The target is a toxin from Alphaproteobacteria.

Target sequence: MNYRLSAKAEADLIQIYIDGVQDFGVAQAETYQDKIDQTIELIAENPEMARLRDEITPPVRIHPVHAHVIIYLVDDNRMVRILRVRHGRENWPENPIG

Starting minibinder sequence: SLEEVVAEAARIFEELLAALRREGVLDDEELDEYRDRFNKIRQFARSQRDKMSEAETIRMFRWVADRLIRALRELLEAARQ

All structures, and all judgments of whether an edit strengthens, weakens or preserves binding, are computed rather than measured.

## Mutant 1: E33I

When E33I is introduced into the starting design, the initial reference, predicted binding improves. In binder helix 2, E33 has no stable target contact, whereas I33 rests against target A7 and K8, which probably offer it a nonpolar surface. Binder E30 and Y34 also reach target A7, and binder I41 meets target I18, though binder R59 loses its packing against target E30. This mutant becomes the reference.

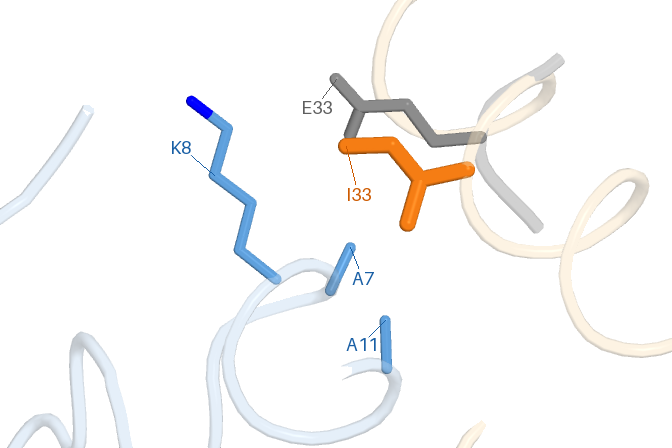
E33I with the old binder overlaid on the new pose, showing the old side chain in gray, the new in orange and target A7, K8 and A11 in blue. Throughout, dashed lines are the polar contacts of just the one model drawn; a bond that most other predictions lack is treated as absent in the text.

## Mutant 2: L68N+L75Q

With L68N+L75Q in the binder, predicted affinity falls. In helix 3, L68 lies against target I14 and L75 against target R4; N68 only grazes its partner, and Q75 disengages. Polar amides likely cover these surfaces poorly, though the edits' effects cannot be separated. Both leucines stay.

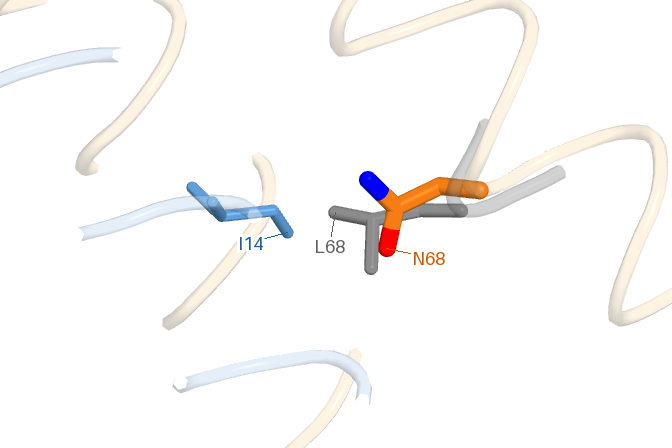
L68N beside target I14.

## Mutant 3: E29Q

What E29Q does to modelled binding is reduce it. In binder helix 2, E29 just brushes target K8, while Q29 has no lasting contact. Removing the negative charge may weaken an attraction to that lysine. Binder E30 and I33 also let go of the target's A7/K8 patch, despite gains along helix 3. The reference stands.

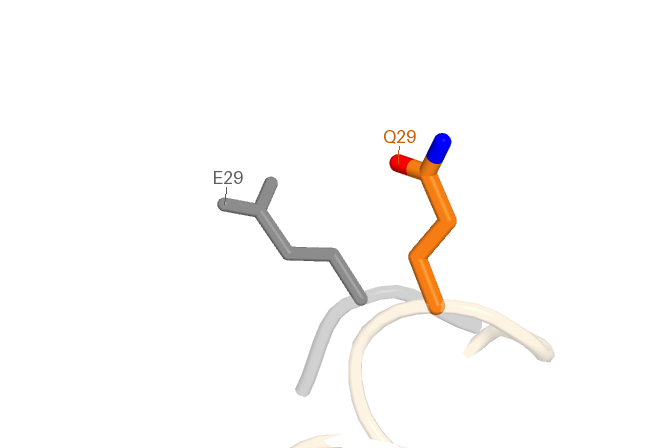
E29Q with the old binder overlaid on the new pose and no target residue near enough to draw.

## Mutant 4: R67E

Compared with the reference, R67E is predicted to bind worse. From binder helix 3, R67 forms salt bridges with target E10 and D37, and E67 holds neither. A negative charge is probably unwelcome between these carboxylates. R67 stays.

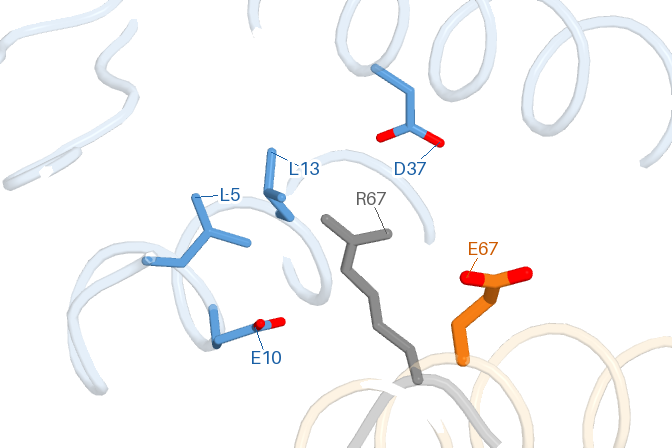
R67E with target L5, E10, L13 and D37.

## Mutant 5: M52L

M52L is worth a look because it impairs predicted binding. This binder loop residue trades target V21 for V26, while binder E30 and I33 lose the target's A7/K8 patch. The branched leucine may shift how the binder sits. The edit is dropped.

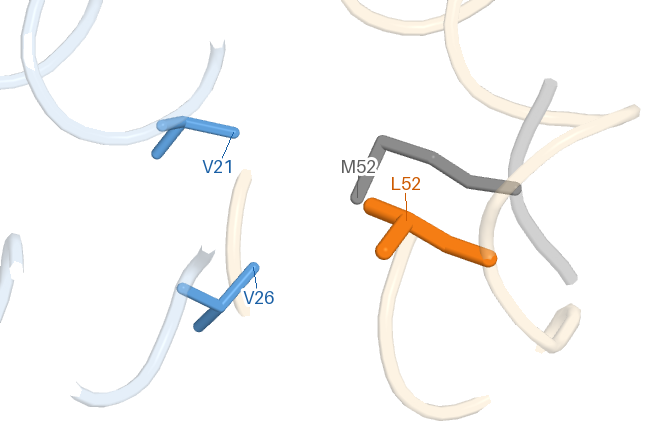
M52L with target V21 and V26.

## Mutant 6: Y34M+W63T

The modelled interaction between the target and Y34M+W63T suffers badly. In the reference, binder Y34 in helix 2 meets target A7 and E10, and binder W63 in helix 3 meets target Y17 and Q33. The mutant cannot be placed reliably, so its contacts are unknown, but lost aromatic surface is a plausible cause. Neither edit is kept.

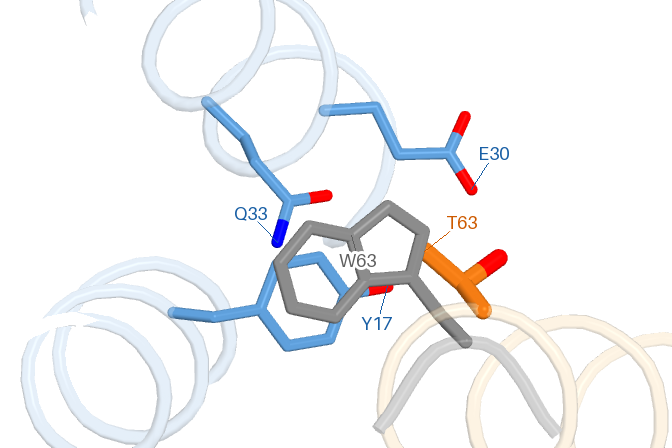
W63T with target Y17, E30 and Q33.

## Mutant 7: M60I

When M60I enters the reference, predicted binding improves greatly. In binder helix 3, M60 touches target Y17 and V21; I60 keeps both and adds target V26. The stiffer, branched side chain seems to fit this hydrophobic patch more snugly. The reference now carries E33I+M60I.

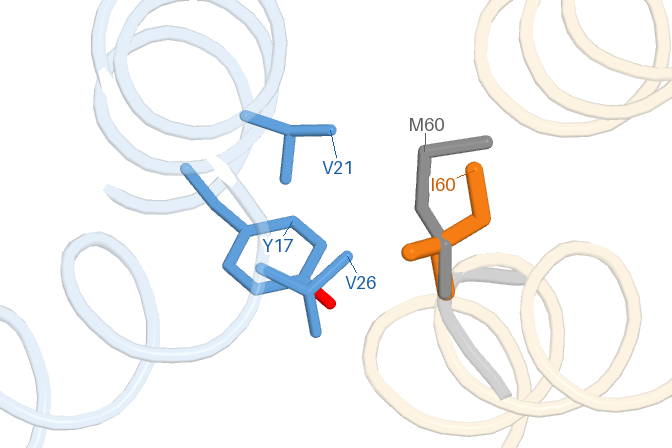
M60I with target Y17, V21 and V26.

## Mutant 8: Y34L+W63E

Putting Y34L+W63E into the binder makes predicted affinity fall sharply. No trustworthy pose emerges to show what replaces the rings against target A7, E10, Y17 and Q33. Leucine is smaller than tyrosine and glutamate brings charge to a packing site, so either edit could contribute. The reference is unchanged.

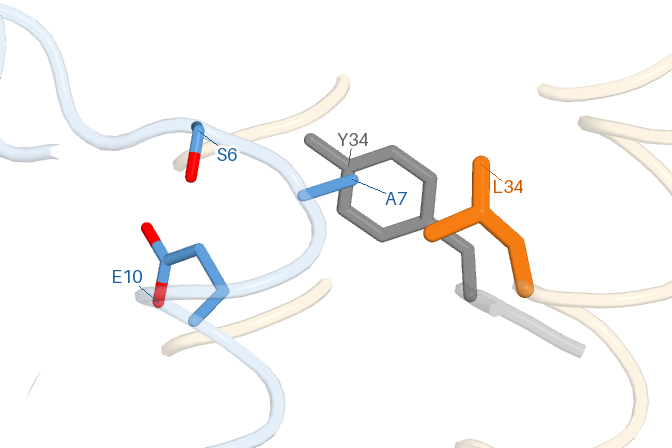
Y34L with target S6, A7 and E10, the mutant overlaid on the earlier design's pose.

## Mutant 9: M52L+R67N

The effect of M52L+R67N on computed binding is to reduce it. The binder loop loses its faint touch on target V21, and the short, neutral N67 gives up the salt bridges to target E10 and D37. Both positions have also fared worse when edited alone, so both may matter here. Neither edit carries forward.

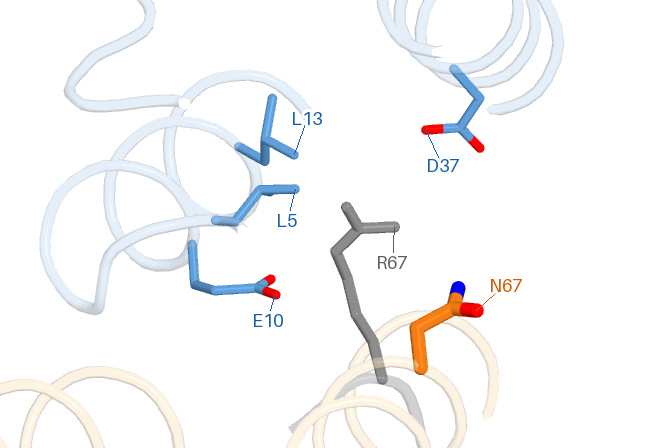
R67N with target L5, E10, L13 and D37.

## Mutant 10: F44S

Set against the reference, F44S is predicted to bind far worse. From binder helix 2, F44 spans target I18, V21 and Q22, while S44 engages none of them. Serine is probably too short to reach this patch. Binder R37 also loses target A11, and new helix 3 contacts apparently do not compensate. F44 stays.

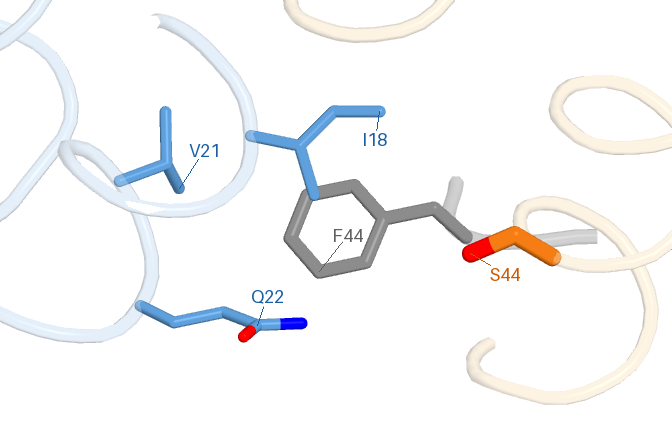
F44S with target I18, V21 and Q22.

## Mutant 11: Y34G+L68V

Y34G+L68V merits a look because it severely impairs predicted binding. Binder G34 loses the tyrosine's hold on target A7 and E10, and binder V68 only skims target I14. Binder E30 and I33 disengage too. Glycine may leave a gap and loosen helix 2, but the shorter valine could share the blame. Both edits are dropped.

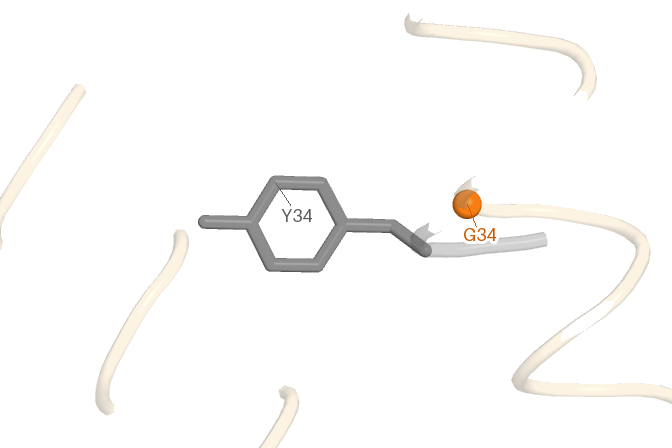
Y34G with the old binder overlaid on the new pose and no target residue near enough to draw.

## Mutant 12: R37A+V64G

The modelled interaction between the target and R37A+V64G benefits. In binder helix 2, A37 retains target A11 but gives up I14 and a hydrogen bond to Q15. In binder helix 3, V64 sits against target I14 and Y17, whereas G64 scarcely reaches I14.

Other residues gain: binder I41 meets target Y17, binder W63 meets target I14, and binder A71 meets target E10. Smaller side chains may let the helices settle closer, though neither edit is tested alone. Both join the reference.

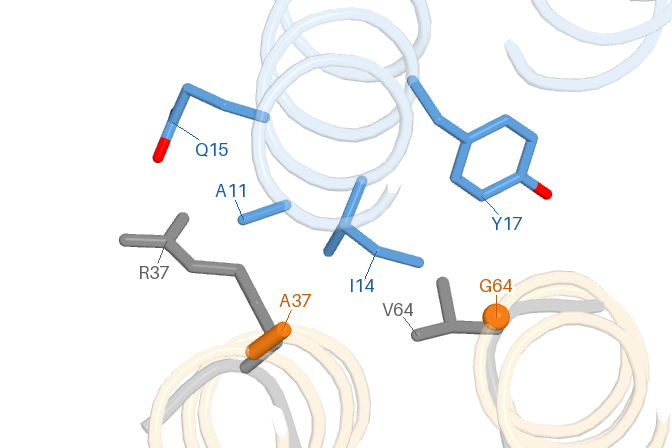
R37A+V64G with target A11, I14, Q15 and Y17.

## Mutant 13: E30F

When E30F is introduced into the reference, predicted binding holds steady. Binder E30 in helix 2 leans on target A7, which F30 only brushes, and binder K40 gains a hydrogen bond to target Q15. The ring seems to find little extra surface to cover and is not kept.

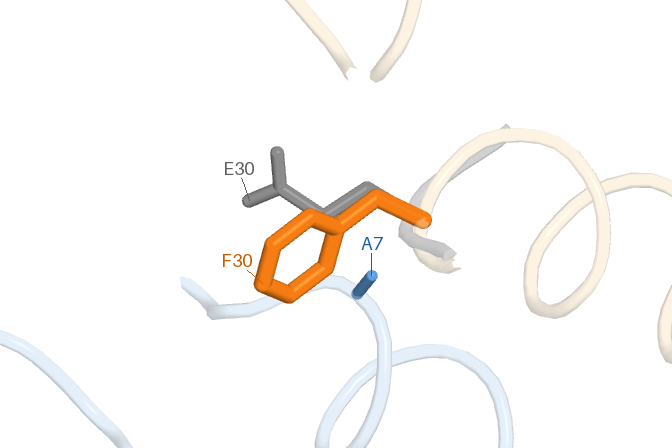
Binder E30F beside target A7.

## Mutant 14: W63L+E74M

With W63L+E74M in binder helix 3, predicted affinity holds. W63 covers target I14, Y17 and Q33, while L63 meets target Y17 and E30. Binder M74 reaches target M1, where E74 has no stable partner. Binder R67 and K40 also gain contacts, while binder I60 loses target Y17. Leucine may suffice, or the gains may mask its cost. The reference stands.

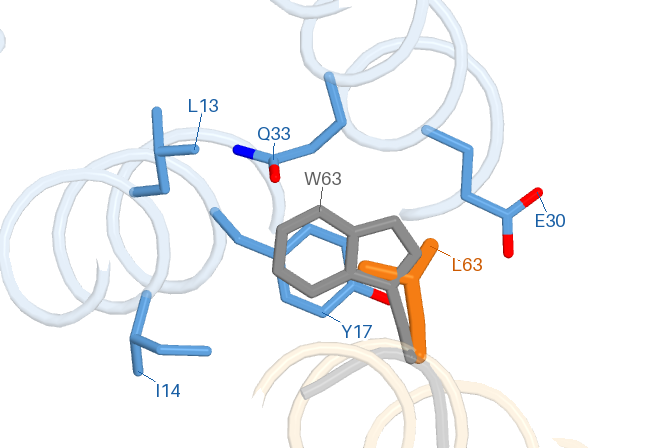
W63L with target L13, I14, Y17, E30 and Q33.

## Mutant 15: V6A+A55E

V6A+A55E does essentially nothing to computed binding. These binder positions, in helices 1 and 3, have no persistent target contact before or after, which likely explains the tolerance. Binder K40 picks up target Q15 and I18 without evident benefit. Neither edit is kept.

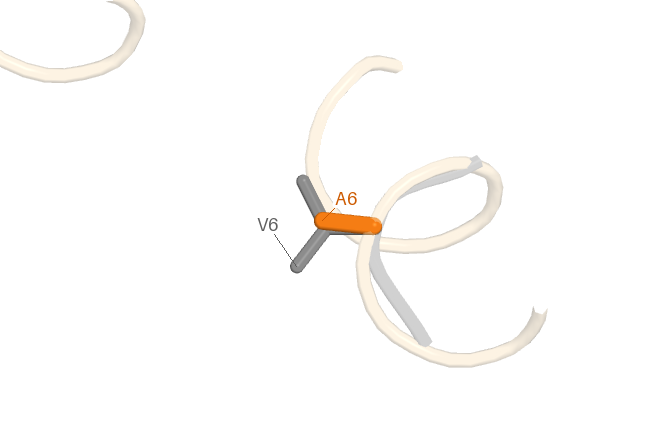
V6A, with no target residue near enough to draw.

## Mutant 16: F44N

Weighed against the reference, F44N is predicted to bind about equally well. Binder N44 retains target I18 but loses V21 and Q22. Binder K40 hydrogen-bonds to target Q15, and binder I41 moves from target Y17 to I14. Reaching target I18 may be what separates asparagine from serine, although F44S belongs to an earlier reference. F44 stays.

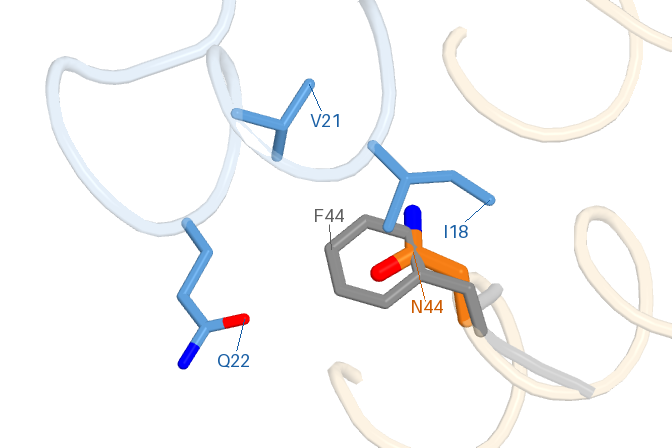
F44N with target I18, V21 and Q22.

## Mutant 17: F44M

F44M is worth noting because it does not move predicted binding. Like the ring it replaces, binder M44 covers target I18, V21 and Q22, suggesting that a flexible nonpolar chain can do the same job. Binder A37 adds target I14, and binder K40 adds target Q15. The reference is retained.

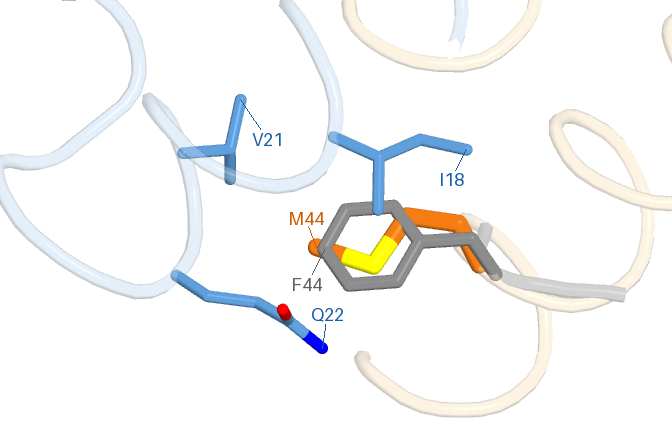
F44M with target I18, V21 and Q22.

## Final design and target preferences

The best design is mutant 12, carrying E33I+R37A+M60I+V64G. It is predicted to bind far better than the start, with a confidently modelled interface.

Final sequence: SLEEVVAEAARIFEELLAALRREGVLDDEELDIYRDAFNKIRQFARSQRDKMSEAETIRIFRWGADRLIRALRELLEAARQ

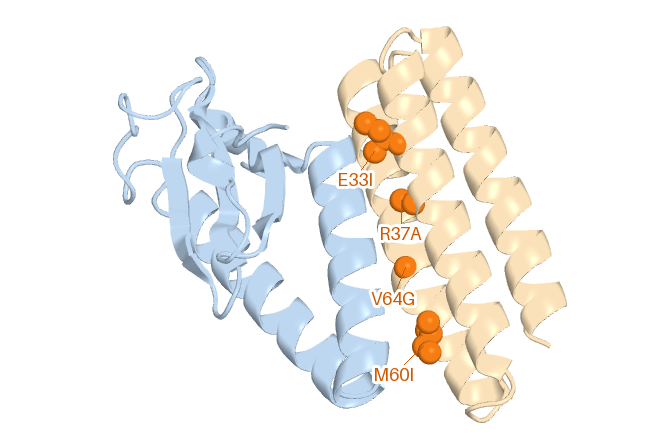
The final complex, with the target pale blue, the binder pale orange and side chains that differ from the start as orange spheres.

The predictions favor a largely nonpolar face on binder helices 2 and 3. Isoleucine suits binder position 33, against target A7 and K8, and position 60, against target Y17, V21 and V26. Binder R67 supplies the positive charge for target E10 and D37, and small residues are favored as a pair at binder positions 37 and 64. Binder Y34 and L68 look worth keeping, though they are only tested in combinations.

Binder position 44 appears to need enough reach to meet target I18, which phenylalanine, methionine and asparagine all provide. Binder position 63, over target Y17, accepts tryptophan or, alongside E74M, leucine.

In the binder, the predictions argue against serine at 44, leucine at 52, losing the charge of E29 or R67, making L68 and L75 polar together, and removing both rings at 34 and 63.